# Reviewing a minibinder against an Arcobacteraceae outer membrane protein

A tyrosine at the very end of the target chain marked one edge of the site, which spanned several strands and a helical stretch near the N-terminus. The target was an outer membrane protein beta-barrel domain-containing protein from Arcobacteraceae, and the binder had 63 residues and three helices.

Target sequence: MMKKSLLAFSAVSLLSSIYANDFDTKVYVGATSGKLDGERYNQFGVGYTANTKFDNDILLGFGNSVYYGEVTSNRSATTVDLDLRVGYELLRDLTAYAIGTGVYQYYDNSSATGLGYGGSLEYKFTRNFALEGTYKTVDMEHNSHKYDYDTTNLAVKFSY

Starting binder: SRRERRIHRRMFRRLLRRLEELIDADDSPETIAEAIFIMGLIGAILKKEPELREEFAEFVARI

Co-folded model of the target and the binder:
């Protein structure tokens, strides 16, 4: 099943990030306003990001999330994102990211995949908490049918 | 601190056991979300306790 492969890939990616450089991992909870093939719906979910910052204030990182929401009253979607992140520290507390994303979506007993990109701003308002807003646009495909999946996300991130 | 190291090791092993269970569990949104969140927590612990990174690598090799 797809879940085992997805989780294994996520674990390998996390492991690679940990060994590459000194890194910062945050877990988060968030909400997304998504537009799925013209249909707008809300999602809630969790995820993590693992980033490393170089001496020139550029960051490289990885993210993984799962969001769940009802698209219609009797149909729900589960969406898993795998992100590659390139960031730049604009200010001591403010970082911007460019994001490449791979998306797996399970909706109404059917699955779709997609590739997309986006950007985010992360504001660290304490040593342990940050707020991140993210916009992504994803080209989805299911059985040769292509459609857009656009999201606006807000997440509260925690660093231990 | 010795106390922090002991706590982190206990948490890491508990989280790893739970993650292993979730990988073999059904494909519900709940199991996927818990697994992803646990991976994030493991990553945070591995930053604090580098010696546990090899244990995680061994776990990853088994799945």
């Amino acid at each position: 099943m797809m879940k085992k492969s997805l989780l294994a890939f996520s674990a390998v990616s996390l492991l690679s990030s940990i060994y590459a450089n000194d890194f910062d991992t945050k877990v988060y909870v968030g909400a997304t306003s998504g537009k799925l093939d013209g249909e707008r719906y809300n999602q809630f979910g969790v995820g993590y990001t693992a980033n490393t910052k170089f001496d020139n204030d550029i960051l490289l990182g990885f993210g993984n999330s799962v969001y769940y929401g009802e698209v219609t009253s009797n149909r729900s979607a589960t969406t898993v994102d795998l992100d590659l992140r390139v960031g730049y520290e604009l200010l001591r507390d403010l970082t911007a990211y460019a994001i490449g994303t791979g998306v797996y979506q399970y909706y109404d007993n059917s699955s779709a995949t997609g590739l997309g990109y986006g950007g985010s701003l992360e504001y660290k308002f304490t040593r342990n908490f940050a707020l991140e807003g993210t916009y992504k646009t994803v080209d989805m495909e299911h059985n040769s049918h292509k459609y857009d999946y656009d999201t606006t996300n807000l997440a509260v991130k925690f660093s231990y | 601190s010795r106390r922090e190291r002991r706590i982190h090791r206990r948490m890491f092993r508990r989280l790893l056991r739970r993650l292993e269970e979730l990988i073999d569990a059904d494909d519900s949104p709940e199991t996927i979300a818990e697994a992803i969140f646990i991976m994030g927590l493991i990553g945070a612990i591995l930053k604090k306790e580098p010696e546990l990174r090899e244990e995680f690598a061994e776990f990853v090799a088994r799945i």

All structures and outcomes here were computed predictions, and real binding may differ.

## Met39→Phe and Gly43→Tyr

In the binder's second helix, Met39 lay against target Leu7, Ser10 and Ala11, while Gly43 grazed target Leu14, Ile18, Phe23 and Thr25. Together, the swaps weakened predicted affinity. The variant could not be placed reliably, perhaps because the rings crowded the site.

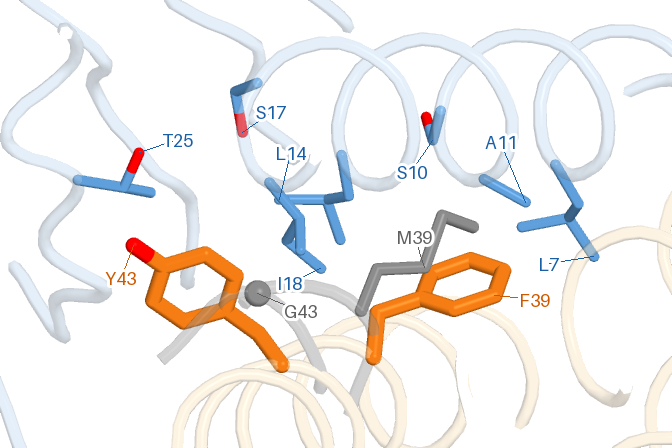
Met39→Phe and Gly43→Tyr, with old side chains in gray, new ones in orange and target residues, including Leu7 and Ile18, in blue. Throughout, dashed lines are the polar contacts of just the one model drawn; a bond that most other predictions lack is treated as absent in the text.

## Ala44→His

Binder Ala44, in the same helix, only brushed target Thr25. The histidine variant was predicted to bind less tightly than the starting design. No dependable pose emerged, so contacts could not explain the loss.

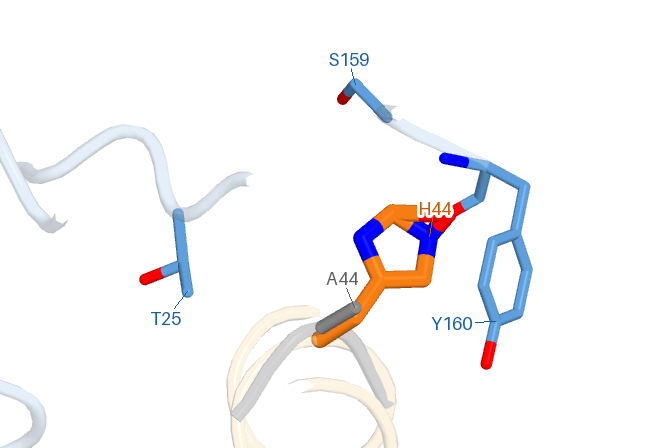
Ala44→His beside target Thr25, Ser159 and Tyr160.

## Ile36→Tyr

Binder Ile36, midway along helix 2, nestled against target Tyr48, Asn64, Ser65 and Val66. The computed effect of tyrosine was a reduction in binding, so the starting design stood. The variant's placement was uncertain; the ring may have been too large for this spot.

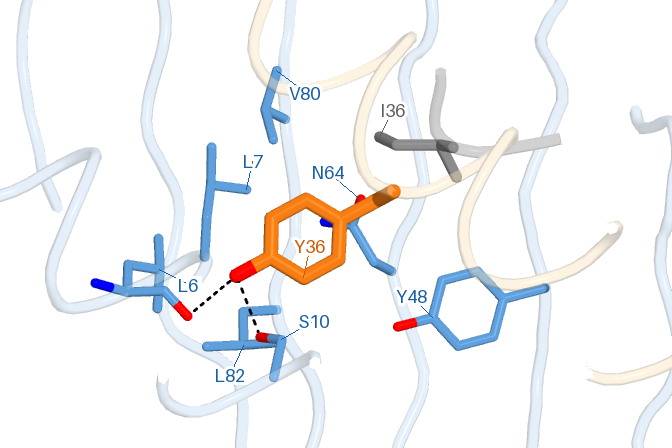
Ile36→Tyr among target Leu7, Tyr48, Asn64 and Val80.

## Ile32→Met

Binder Ile32, early in helix 2, touched target Lys3 and Val66. Versus the starting design, the methionine variant was modelled to bind far better, and it became the best design so far.

Met32 kept both contacts and added target Leu6, Leu7 and Val80. Its longer, flexible chain probably bridged hydrophobic surfaces on the N-terminal stretch and the strands. Target Lys3 also gained a hydrogen bond with binder Thr31 and lost its packing with binder Asp27.

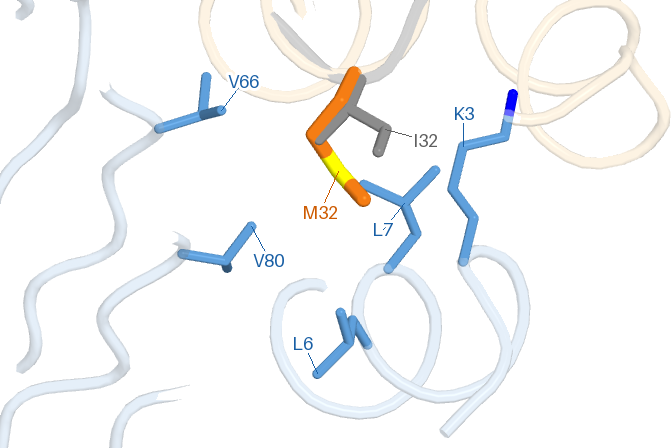
Ile32→Met with target Lys3, Leu6, Leu7, Val66 and Val80.

## Met39→Tyr and Phe56→Val

Binder Met39 now met target Leu7, Ser10, Ala11, Leu14 and Tyr48, and binder Phe56, in helix 3, rested on target Leu14 and Leu15. The pair was expected to weaken binding greatly.

Tyr39 hydrogen-bonded to target Ser10 and touched target Phe9, Ser13 and Tyr48, while Val56 met target Leu14 and Ile18. The binder shifted, parting its His8 from target Tyr160 and its Ile23 from target Lys4. Either swap could have been responsible.

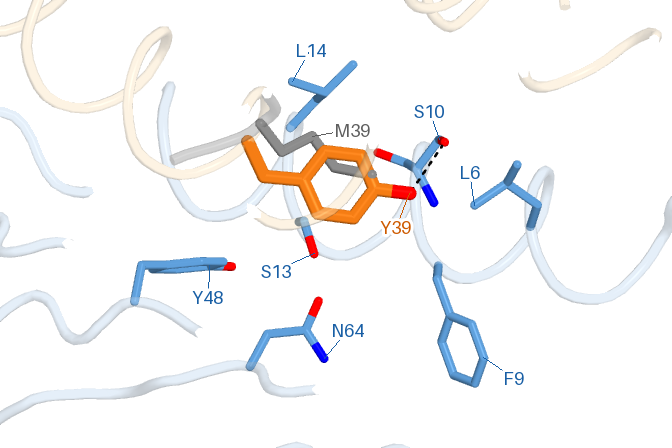
Met39→Tyr near target Phe9, Ser10, Ser13 and Tyr48.

## Ala57→Met

Binder Ala57, in helix 3, sat against target Leu15. Methionine sharply lowered predicted affinity. It kept that contact and added target Tyr19, so the contacts did not account for the drop.

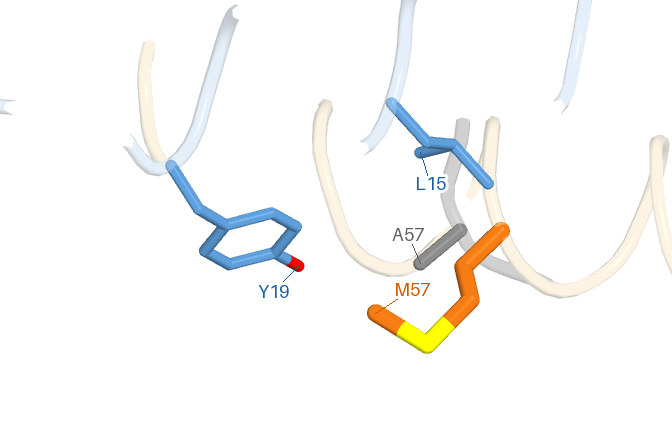
Ala57→Met beside target Leu15 and Tyr19.

## Leu22→Phe

Binder Leu22, late in helix 1, hydrogen-bonded through its backbone to target Lys3. The phenylalanine variant was predicted to bind less tightly than the best design so far.

That bond survived, but binder Met32 and Ala35 lost target Leu7, and target Lys3 exchanged its hydrogen bond with binder Thr31 for a salt bridge with binder Asp27. The losses may have outweighed new packing on target Met2 and Leu6.

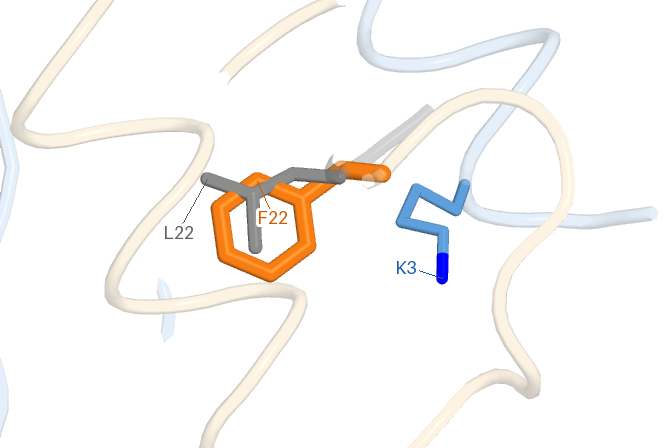
Leu22→Phe beside target Lys3.

## Ala25→Gly and Ala44→Gln

Binder Ala25, in the loop after helix 1, made a backbone hydrogen bond to target Lys3, and binder Ala44 skimmed target Thr25 and Tyr160. The computed effect on binding was a large improvement, and both swaps were carried forward.

Gly25 kept its bond. Gln44 hydrogen-bonded to the backbone of target Thr25 and Phe158 and lay against target Thr25, Ser159 and Tyr160. Target Lys3 traded its bond with binder Thr31 for one with the backbone of binder Ile23. Glutamine's reach to the strands plausibly helped, though neither swap was tested alone.

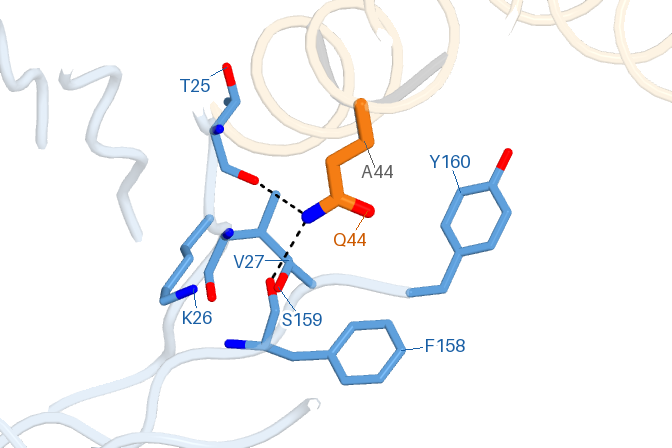
Ala44→Gln with target Thr25, Phe158, Ser159 and Tyr160.

## Ala33→Val and Gly43→Lys

In binder helix 2, Ala33 lightly touched target Val46 and Val66, as Gly43 did target Leu14, Phe23 and Thr25. Versus the best design so far, this variant was modelled to bind far worse. It had no reliable pose; one or both positions may have lacked room.

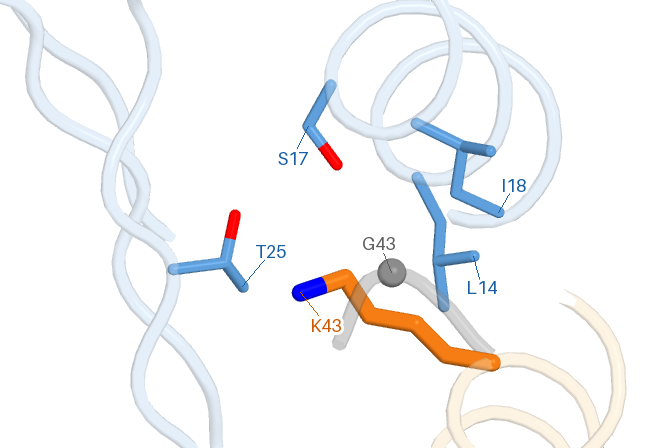
Gly43→Lys near target Leu14, Ser17, Ile18 and Thr25.

## Leu41→Trp

Binder Leu41, in helix 2, leaned on target Val27. Tryptophan was expected to leave binding about as it was, and leucine stayed. The ring also reached target Phe158 and Tyr160, and binder Gln44 gained a hydrogen bond to the latter's backbone, but the extra contact apparently brought no net benefit.

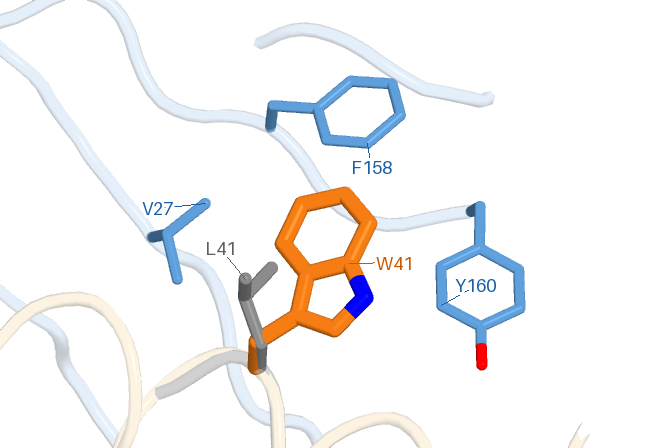
Leu41→Trp with target Val27, Phe158 and Tyr160.

## Leu22→Val and Arg53→Ile

Binder Leu22 held its backbone bond to target Lys3. Binder Arg53, in helix 3, lay along target Ile18, Tyr19 and Phe23 and hydrogen-bonded to the Ile18 backbone. The swaps weakened predicted affinity.

Val22 kept its bond, while Ile53 retained only the packing on target Ile18 and Tyr19. Binder Ile23 lost its bond to target Lys3, and binder Lys47 its salt bridge to target Asp24. Lost polar contacts were a likely cause, though the swaps could not be separated.

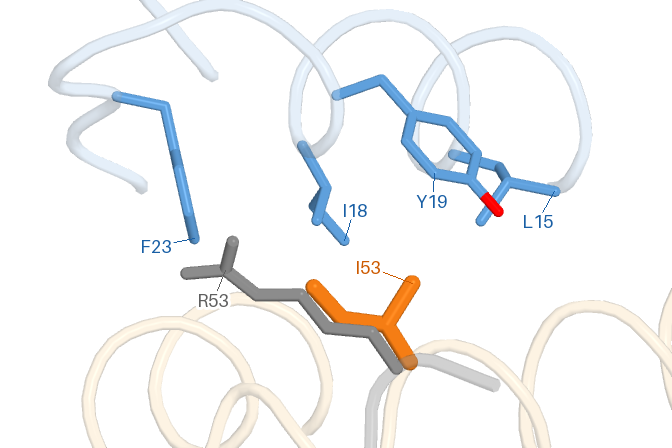
Arg53→Ile near target Ile18, Tyr19 and Phe23.

## Lys47→Phe

Binder Lys47, late in helix 2, touched target Phe23, hydrogen-bonded to its backbone and formed a salt bridge with target Asp24. The phenylalanine variant was predicted to bind less tightly. Only the packing remained, and binder Pro29 and Met32 lost target Thr78 and Val80, respectively. A ring presumably could not replace the charged amine.

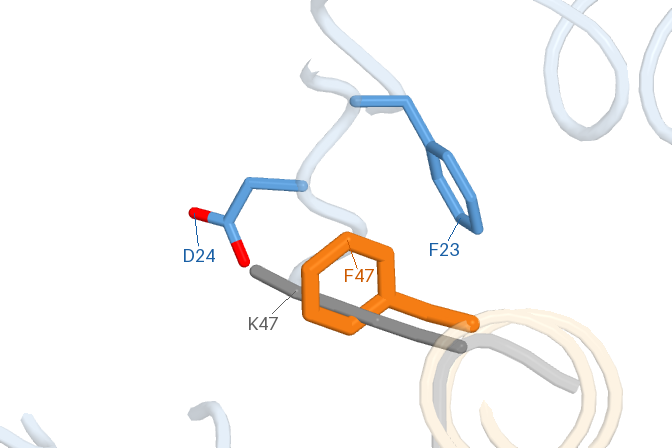
Lys47→Phe beside target Phe23 and Asp24.

## Gln44→Met

Binder Gln44 bridged the backbones of target Thr25 and Phe158. The computed effect of methionine on binding was roughly neutral, and glutamine stayed. Met44 lacked the hydrogen bonds but rested on target Thr25, Val27, Phe158, Ser159 and Tyr160, suggesting that broader packing by a flexible chain could compensate.

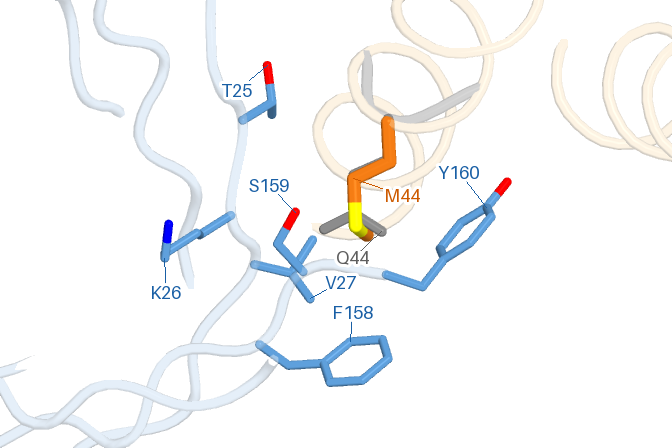
Gln44→Met with target Thr25, Val27, Phe158 and Tyr160.

## Ala35→Val and Gln44→Tyr

In binder helix 2, Ala35 touched target Leu7, and Gln44 bonded to target Thr25 and Phe158. Versus the best design so far, this variant was modelled to bind far worse. No trustworthy pose emerged. As with histidine, a ring may have fitted position 44 poorly, but valine could also have contributed.

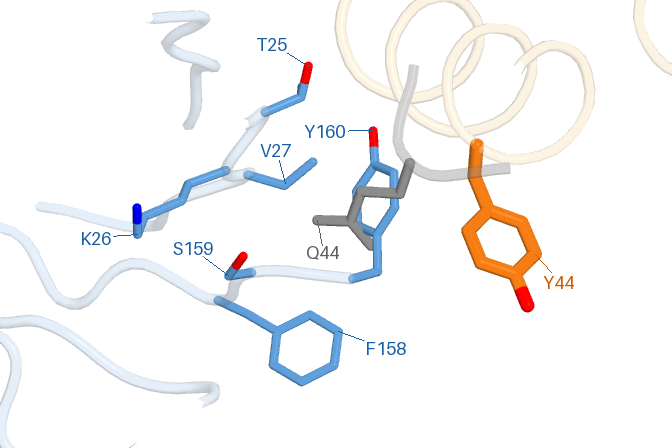
Gln44→Tyr near target Thr25, Phe158 and Tyr160.

## Met39→Arg

Binder Met39 contacted target Leu7, Ser10, Ala11 and Tyr48. Arginine was expected to improve binding, and this variant became the best design so far.

Arg39 stayed against target Tyr48 and hydrogen-bonded to target Tyr19. The binder shifted: its Lys47 gained a salt bridge to target Asp22 and its Val60 met target Ser13, while its Leu22, Ile23 and Gly25 released target Lys3. A long chain with a polar tip probably favored this new arrangement.

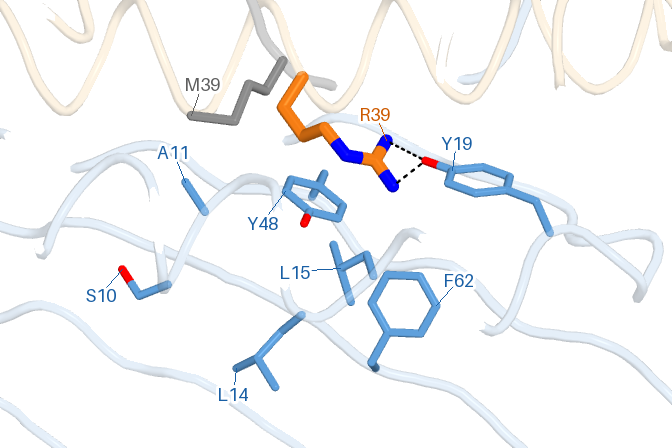
Met39→Arg among target Ser10, Ala11, Tyr19 and Tyr48.

## Asp24→Tyr

Binder Asp24, at the end of helix 1, had no lasting contact with the target. Tyrosine left predicted affinity about the same and was not kept. It found no steady partner either, which likely explained the result.

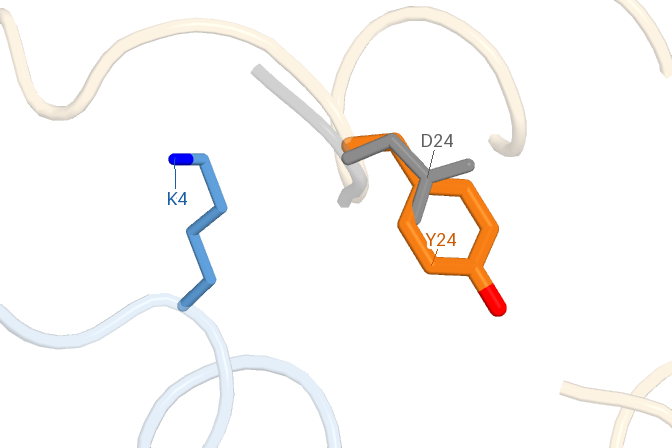
Binder Asp24→Tyr with target Lys4.

## Asp27→Leu and Lys47→Ile

Binder Asp27, in the loop, touched target Met1, and binder Lys47 formed salt bridges with target Asp22 and Asp24. The variant was predicted to bind far less tightly.

Leu27 met target Leu7, and Ile47 lay against target Asp22, Phe23 and Asp24. The binder shifted, and its Val60 left target Ser13. Losing the salt bridges probably hurt, as with Lys47→Phe, though the loop swap's share was unknown.

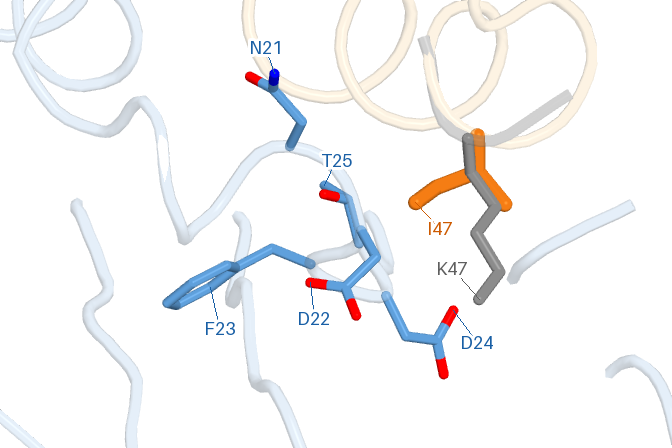
Lys47→Ile beside target Asp22, Phe23 and Asp24.

## The design with Ala25→Gly, Ile32→Met, Met39→Arg and Ala44→Gln

The best design overall carried these four swaps. It was predicted to bind far better than the start, with a confidently modelled interface.

Final binder: SRRERRIHRRMFRRLLRRLEELIDGDDSPETMAEAIFIRGLIGQILKKEPELREEFAEFVARI

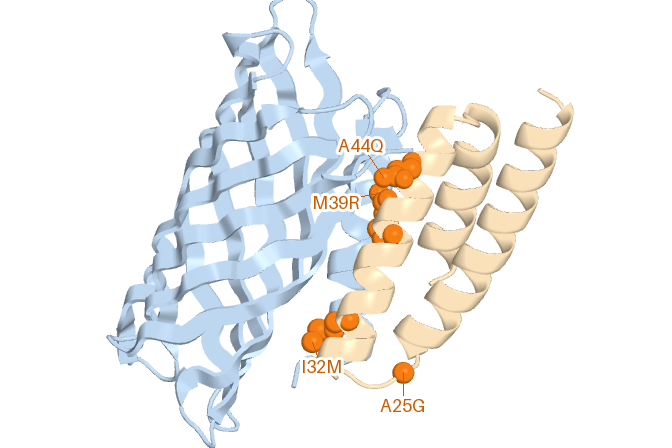
The final complex, with the target pale blue, the binder pale orange and side chains that differ from the start as orange spheres.

The predictions favored an interface carried by binder helix 2. Its nonpolar part placed Pro29 on target Tyr68 and Thr78, flexible Met32 on target Val66 and Val80, Ile36 against target Tyr48 and Val66, and Phe37 and Leu41 on target Val27. Binder helix 3 added Phe56 on target Tyr19 and Val60 along the target helix.

The predictions also favored arginine at binder position 39, reaching target Tyr19, and a flexible glutamine or methionine at 44, beside the target's C-terminus. Positive charge suited the acidic patch, where binder Lys47 paired with target Asp22 and Asp24, and binder Arg53 with target Asp22.

They disfavored rings at binder positions 22, 36, 44 and 47, and methionine at 57. Rings at 39 and larger residues at 33, 35 and 43 also fared poorly, but only in paired swaps, so the case against each was less certain.